An arginine on one of the target's helices offered a positive charge beside a stretch of strands and loops. That was the surface our nanobody faced on a molybdate-binding periplasmic protein from Pirellulaceae. Every structure and binding change here was computed by a model, not measured.

The target, possibly a single domain: MIVFESKHVLHWSIWVLTLAALLPGCLSKSRSEAPTVVILGAASTKDLLEEIAAAAQKTLDSPTKIEISTGPSHALAQQILSGAPADIYVSANRRWAQAIVDADLASESIHWLANSIVVIVPADSPLQIDRLEDLTSDQVKRVAIAGENVPAGIYSKQALTYYQLWQPLSDSGKIIRGHDVRSTLAYAERGEVDAAIVYATDARLTDSVRVIARFAPASHSPIVYPLVRMRSGSDASEQIYQFFQGSEAQEIAQRYGFQALAFDPEKE

The starting nanobody: QVQLQESGGGLVQAGGSLRLSCAASGSNLGQAIFTWYRQAPGKQREWVATMISEIYLYYASSVEGRFTLSRDNAKNTVYLQMNSLKPEDTAVYYCNLEWGLKDYWGQGTQVTVSS

Predicted starting complex, target first:
């Protein structure tokens, strides 16, 4: 009769390990030397944030650690609402930034970036799609779309609904949900799906996919990325928040294919 | 805080043109989303056009090709150029500004298109 003892031991061990894993990260935030700025950002901004953060770090008056974690905007918002430390949050839509503002956790938010969505296929795919309706053809078996709470998934459903393609694709069982937009991109890069819907900026990062169709702007709500400064943020986080709105950050964002919205020519 | 002043409405013959203005006080227009709505008597408010940036401009199908959004950042003002006006364009036009995830509304400006 060993089974019942192992269940109790496993249950206690799981809880202890989970709590221990969470506590060191929260407790190790900046004690006396260099401040740490924690940025939680939408998956589509991973490469941009890494480059902007490296540039910002070079311009600060004192040493600052910049820690970046990326993922689906809804999951990051839920982490912040559950007490995860964050100094700056970047959402891929207004809905998940609004959740932070409604919880009174933001000191400021602005519309930072804009983007568009596209249909991609694996670069070596023989598929020729002249119209979005071709997604329903018998040759297209799997279409990757980010999850229903992920901003890219929300925008994709709006667009496909506008073209009357959502219901046929859903009813035929072709839709494969990605955890976030970058895992959705990865399905197409690996040839595991016949098509995917991602941001135009995601498609620019790789030669393993090609863009075959675009969506009319009227087919979905405007794709904007709120930049949110948290109330708990430090003076260092304020400097980085302002750097993100400056001309150097704007130039970096444009190279990745984002439309940079936040600029003040009088400040730079 | 943020205040909006609409102007440029009036009476015009069908086929004519008007330019609506929405002047904003307080903030950088590049960070705001501007939307024009209109409401005819006895009808629901109707979306007309949205500006996020000079590149991301969105128009209702009923006005596309006739109406044009533009901005003047020095004046903190967004414009709606309305050409080839039709009697069905008669309405009160409202400017909406979204900044910091908050909505601000103007008082509206009357546009009347006579046949």
């Amino acid at each position: 009769m060993i089974v019942f003892e192992s269940k109790h031991v496993l249950h206690w061990s799981i809880w202890v390990l989970t709590l221990a894993a969470l506590l060191p990260g929260c407790l190790s935030k900046s004690r006396s030397e260099a401040p740490t700025v924690v940025i939680l950002g939408a998956a589509s901004t991973k490469d941009l944030l890494e480059e902007i953060a490296a540039a910002a770090q070079k311009t600060l008056d004192s040493p600052t650690k910049i820690e970046i974690s990326t993922g689906p905007s809804h999951a990051l918002a839920q982490q912040i609402l559950s007490g995860a430390p964050a100094d700056i949050y970047v959402s891929a839509n207004r809905r998940w930034a609004q959740a932070i503002v409604d919880a009174d956790l933001a000191s400021e938010s602005i519309h930072w970036l804009a983007n568009s969505i596209v249909v991609i296929v694996p670069a070596d795919s023989p598929l020729q799609i002249d119209r979005l309706e071709d997604l329903t053809s018998d040759q297209v078996k799997r279409v990757a779309i980010a999850g229903e709470n992920v901003p890219a998934g929300i925008y994709s459903k709006q667009a496909l609904t506008y073209y009357q393609l959502w219901q046929p694709l859903s009813d035929s069982g072709k839709i494969i949900r990605g955890h976030d937009v970058r895992s959705t991109l990865a399905y197409a890069e690996r040839g595991e799906v016949d098509a995917a819907i991602v941001y135009a900026t995601d498609a620019r990062l790789t030669d393993s996919v090609r863009v075959i169709a675009r969506f009319a702007p009227a087919s979905h709500s405007p794709i904007v990325y709120p930049l949110v400064r948290m109330r708990s943020g430090s003076d260092a986080s304020e400097q980085i928040y302002q750097f993100f709105q400056g001309s150097e950050a704007q130039e970096i964002a444009q190279r990745y294919g984002f439309q940079a919205l936040a600029f003040d020519p009088e400040k730079e | 805080q943020v205040q909006l002043q609409e102007s440029g409405g009036g009476l015009v013959q069908a086929g004519g043109s008007l330019r609506l203005s929405c002047a904003a006080s307080g903030s950088n227009l590049g960070q705001a989303i501007f939307t024009w709505y209109r409401q005819a008597p006895g009808k629901q408010r109707e979306w007309v056009a949205t500006m996020i940036s000079e590149i991301y401009l969105y128009y209702a199908s009923s006005v596309e090709g006739r109406f044009t959004l533009s901005r003047d950042n020095a004046k903190n003002t967004v414009y709606l150029q309305m050409n080839s006006l039709k009697p069905e364009d008669t309405a009160v036009y409202y400017c909406n500004l979204e900044w910091g995830l908050k909505d601000y509304w103007g008082q509206g400006t009357q546009v009347t298109v006579s046949s």

Numbering ran sequentially along each chain, without an antibody scheme. Each design made one swap in the baseline, the best binder so far.

## Position 31

We began with glutamine 31 to glycine, in the binder's CDR1, where the glutamine rested against target Ile110. What this swap produced was tighter predicted binding, and it became the baseline. Gly31 made a backbone-to-backbone hydrogen bond with target Leu261, probably because shedding the side chain let the chains approach.

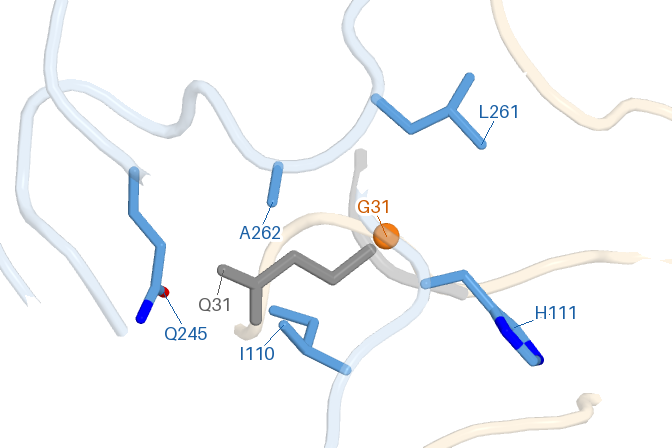
Glutamine 31 to glycine near target Ile110 and Leu261, with the old side chain gray, the new orange and target residues blue. The close-ups each come from a single predicted structure, whose polar contacts are dashed; the discussion ignores those that don't recur across predictions.

## Position 33

Isoleucine 33 to threonine altered a CDR1 residue lying against target His111. For predicted binding, the swap was severely detrimental. The model found no reliable placement for the binder. Threonine is smaller and more polar, so hydrophobic cover on this strand may have mattered.

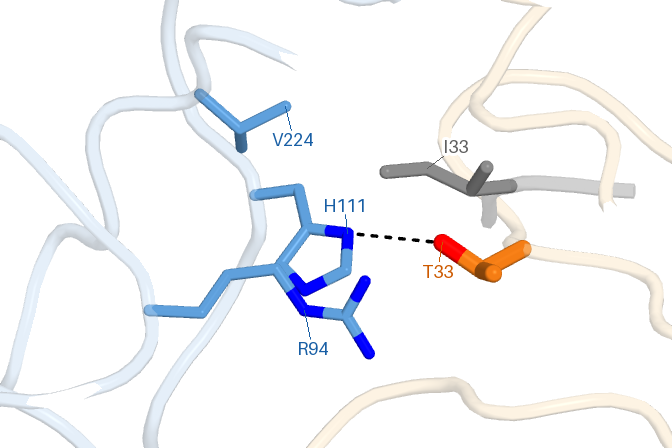
Isoleucine 33 to threonine, with target Arg94, His111 and Val224.

## Position 58

Tyrosine 58 to arginine replaced a CDR2 ring that leaned on target Pro217. This variant was predicted to be a much weaker binder than the baseline, and its position was uncertain. Aromatic rings stack well on proline, which a flexible, charged chain presumably could not match.

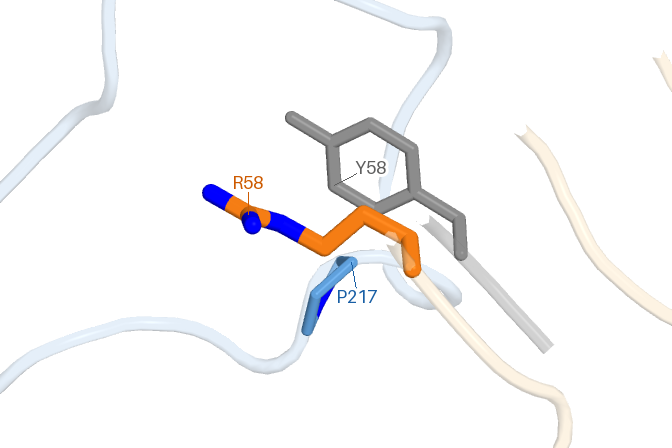
Tyrosine 58 to arginine, with target Pro217.

## Position 98

Next came glutamate 98 to glutamine, in CDR3. The glutamate formed a salt bridge with target Arg94 and a hydrogen bond with His111. The result was far weaker predicted binding, with no trustworthy arrangement of the complex. Glutamine keeps the shape but drops the charge, suggesting that the salt bridge was important.

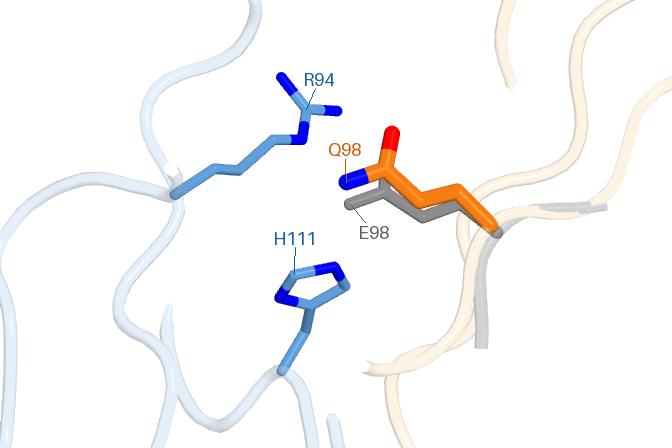
Glutamate 98 to glutamine, laid onto the earlier pose, with target Arg94 and His111.

## Position 55

Isoleucine 55 to leucine changed a CDR2 residue packed against target Gln259. For modelled binding, the swap was roughly neutral, so the baseline stayed. Leucine only grazed Gln259, hinting that a snug fit there counted for little.

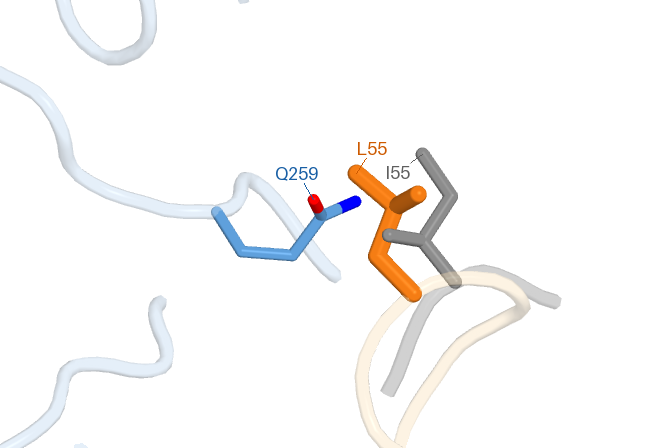
Isoleucine 55 to leucine, with target Gln259.

## Position 59

Tyrosine 59 to proline removed a CDR2 ring that just brushed target Ala218. This variant was about level with the baseline in predicted binding and was not kept. Proline made no lasting contact, though binder Ile33 reached target Arg94. There was probably little to lose at this edge.

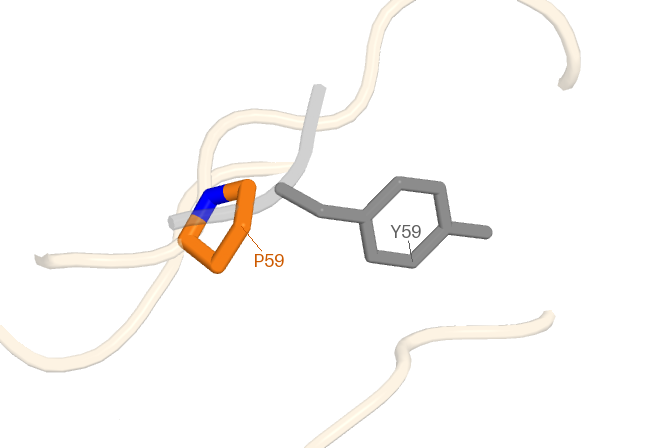
Tyrosine 59 to proline, with no target residue near enough to draw.

## Position 53

Serine 53 to isoleucine enlarged a CDR2 residue that lightly touched target Gln259 and Leu261. It produced much weaker predicted binding. Isoleucine packed against Leu261, and some contacts appeared elsewhere, but binder Glu98 lost packing on target Arg94, and binder Leu101 lost target Gln98 and His111. The bulk may have nudged CDR3 out of place.

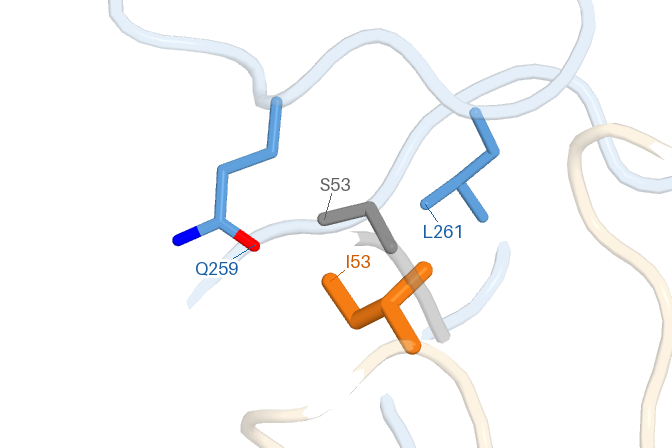
Serine 53 to isoleucine, with target Gln259 and Leu261.

## Position 101

Leucine 101 to valine shortened a CDR3 side chain nestled among target Arg94, Ala97, Gln98 and His111. The swap was predicted to be highly detrimental, and the model could not place the binder with confidence. Valine is also hydrophobic, but probably lacked the reach to span helix and strand.

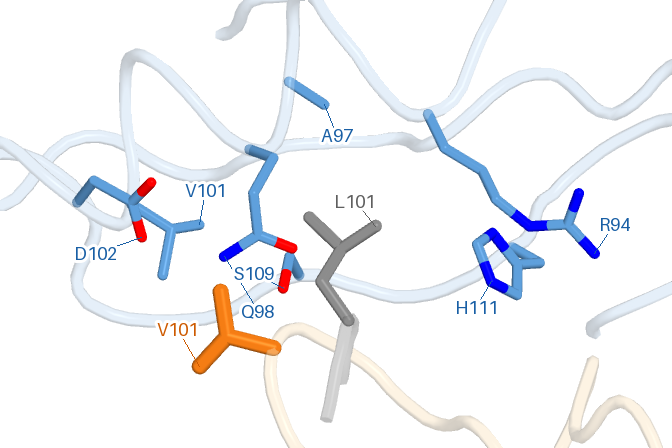
Binder leucine 101 to valine, laid onto the earlier pose, with target Arg94, Ala97, Gln98 and His111.

## Position 28

Asparagine 28 to threonine involved a CDR1 residue with no persistent target contact. The variant was essentially no different from the baseline in computed binding, and was set aside. Threonine stayed clear too, which likely explained the indifference.

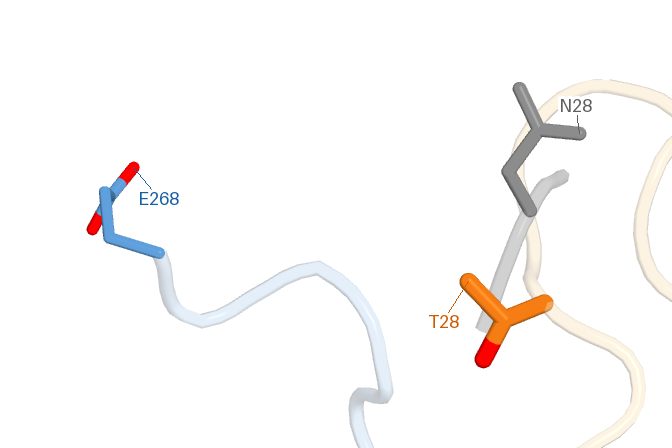
Asparagine 28 to threonine, with target Glu268.

## Position 98 again

Glutamate 98 to aspartate shortened the acid paired with target Arg94 and His111. This produced tighter predicted binding and became the baseline. Aspartate kept the salt bridge and hydrogen bond, while binder Leu101 gained backbone hydrogen bonds with target Arg94 and Gln98, plus packing on Ser109. A shorter acid may have drawn CDR3 closer.

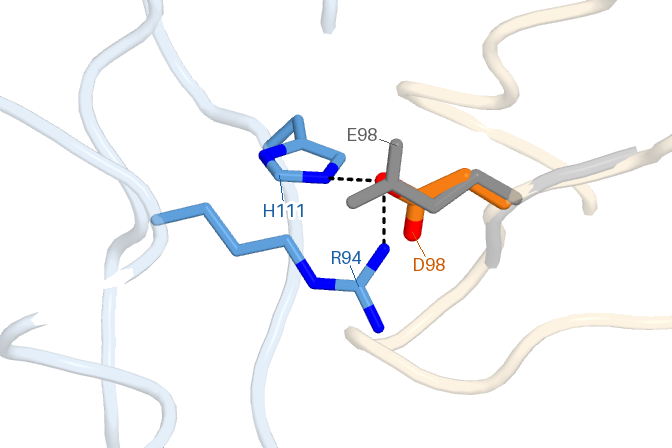
Glutamate 98 to aspartate, with target Arg94 and His111.

## Position 31 again

Glycine 31 to tryptophan put a large ring system where the binder's backbone bonded to target Leu261. For predicted binding, this was strongly detrimental. Tryptophan touched target Ile110, His111, Trp112, Gln245 and Leu261 through Phe263, but the backbone bond vanished. As with the original glutamine, a side chain seemed to obstruct close approach.

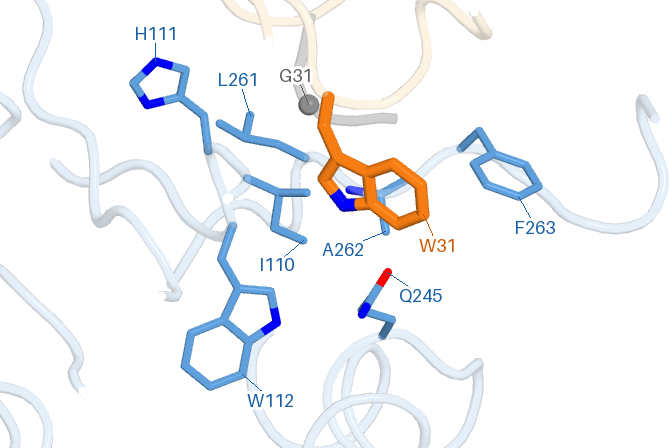
Glycine 31 to tryptophan, with target Ile110, Trp112, Leu261 and Phe263.

## Another swap at 98

Aspartate 98 to histidine replaced the partner of target Arg94 and His111. This variant was a far weaker predicted binder than the baseline. It docked differently, with the histidine hydrogen-bonding to target Ser69 and Gln79. Like glutamine, histidine lacks the negative charge that apparently anchored CDR3.

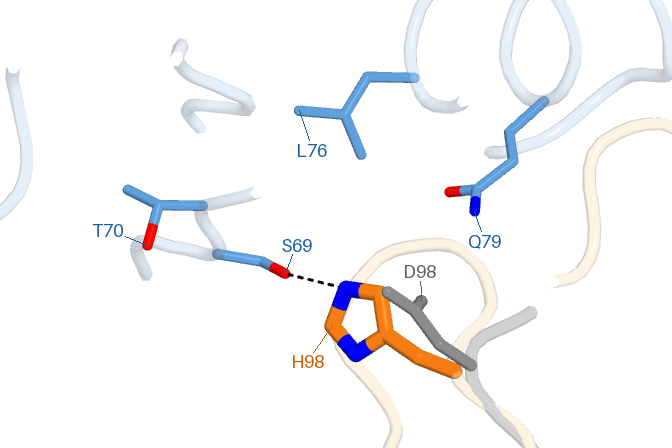
Aspartate 98 to histidine, with the old binder laid onto the new pose beside target Ser69 and Gln79.

## Position 30

Glycine 30 to arginine added a side chain where CDR1 skimmed target Ile110, Leu261 and Phe263. What it produced was tighter predicted binding, and it became the baseline. The arginine packed against target Asp264. Their opposite charges may have helped, although no salt bridge appeared.

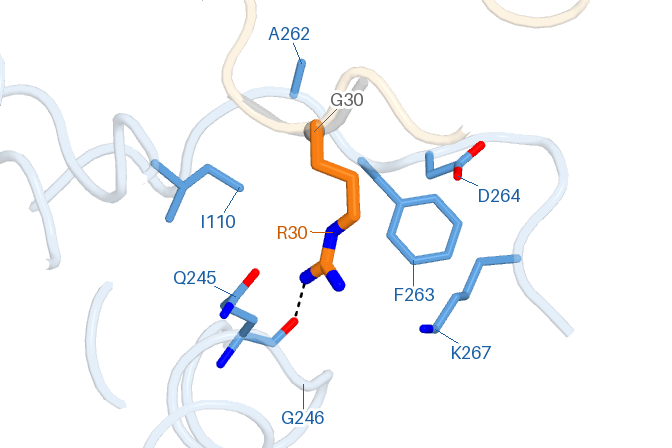
Glycine 30 to arginine, with target Ile110, Phe263 and Asp264.

## Position 101 again

Leucine 101 to glutamine altered a binder residue now touching target Arg94, Ala97, Gln98, Val101, Ser109, His111 and Pro226. The swap was very detrimental to modelled binding. The binder shifted, and the glutamine retained only target Val101 and Ser109. Binder Asp98 lost its packing, and Gly100 its backbone bond to target Ser109. Taken with valine, this suggested a need for both length and hydrophobicity.

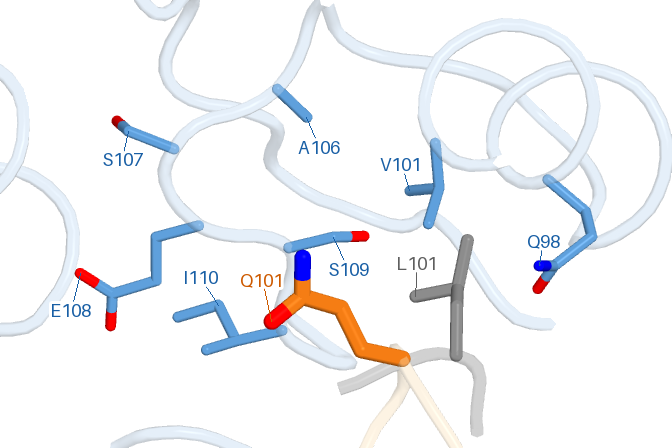
Binder leucine 101 to glutamine, with target Gln98, Val101 and Ser109.

## Position 53 again

Serine 53 to methionine lengthened the residue barely meeting target Gln259 and Leu261. This variant was a weaker predicted binder than the baseline, though the drop was smaller than with isoleucine. Methionine packed on Leu261, and binder Gly31 regained its bond there, which had lapsed in the baseline. But binder Ile52 lost target Val224, and binder Tyr56 traded target Ala114 for Leu261. Bulk again seemed disruptive, perhaps less so when flexible.

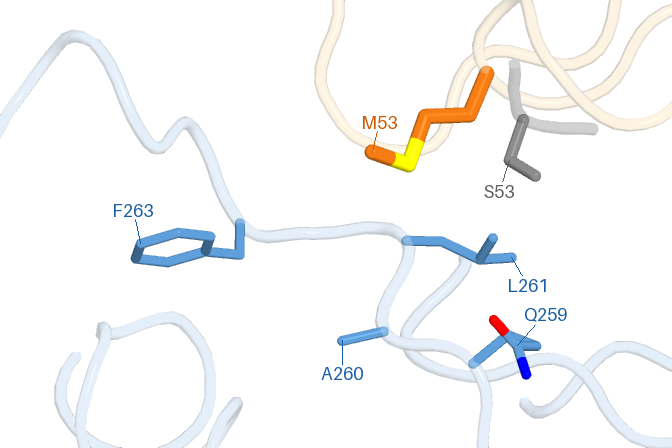
Serine 53 to methionine, with target Gln259 and Leu261.

## What the target wanted

The best design carried glycine 30 to arginine, glutamine 31 to glycine and glutamate 98 to aspartate. Its interface was confidently modelled, and its predicted binding was far stronger than at the start.

Its sequence: QVQLQESGGGLVQAGGSLRLSCAASGSNLRGAIFTWYRQAPGKQREWVATMISEIYLYYASSVEGRFTLSRDNAKNTVYLQMNSLKPEDTAVYYCNLDWGLKDYWGQGTQVTVSS

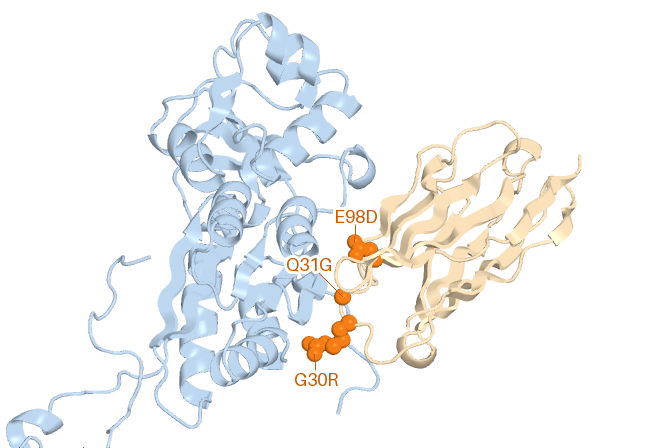
The final complex, with the target pale blue, the binder pale orange and side chains differing from the start as orange spheres.

The predictions favored an acid at binder position 98, preferably aspartate, facing target Arg94 and His111. Binder Asp103 also paired with that arginine, though it was never varied. They favored leucine at 101 between the target's helix and strands, hydrophobic isoleucine at 33 against His111, and an aromatic ring at 58 against Pro217. In CDR1, they preferred glycine at 31 and an arginine at 30 reaching target Asp264. Binder positions 28, 55 and 59 tolerated the swaps tried.

They disfavored removing the charge at 98, shrinking 33 or 101 or making them polar, trading the ring at 58 for a charge, and adding bulk at 31 or 53, even when that bulk brought new contacts.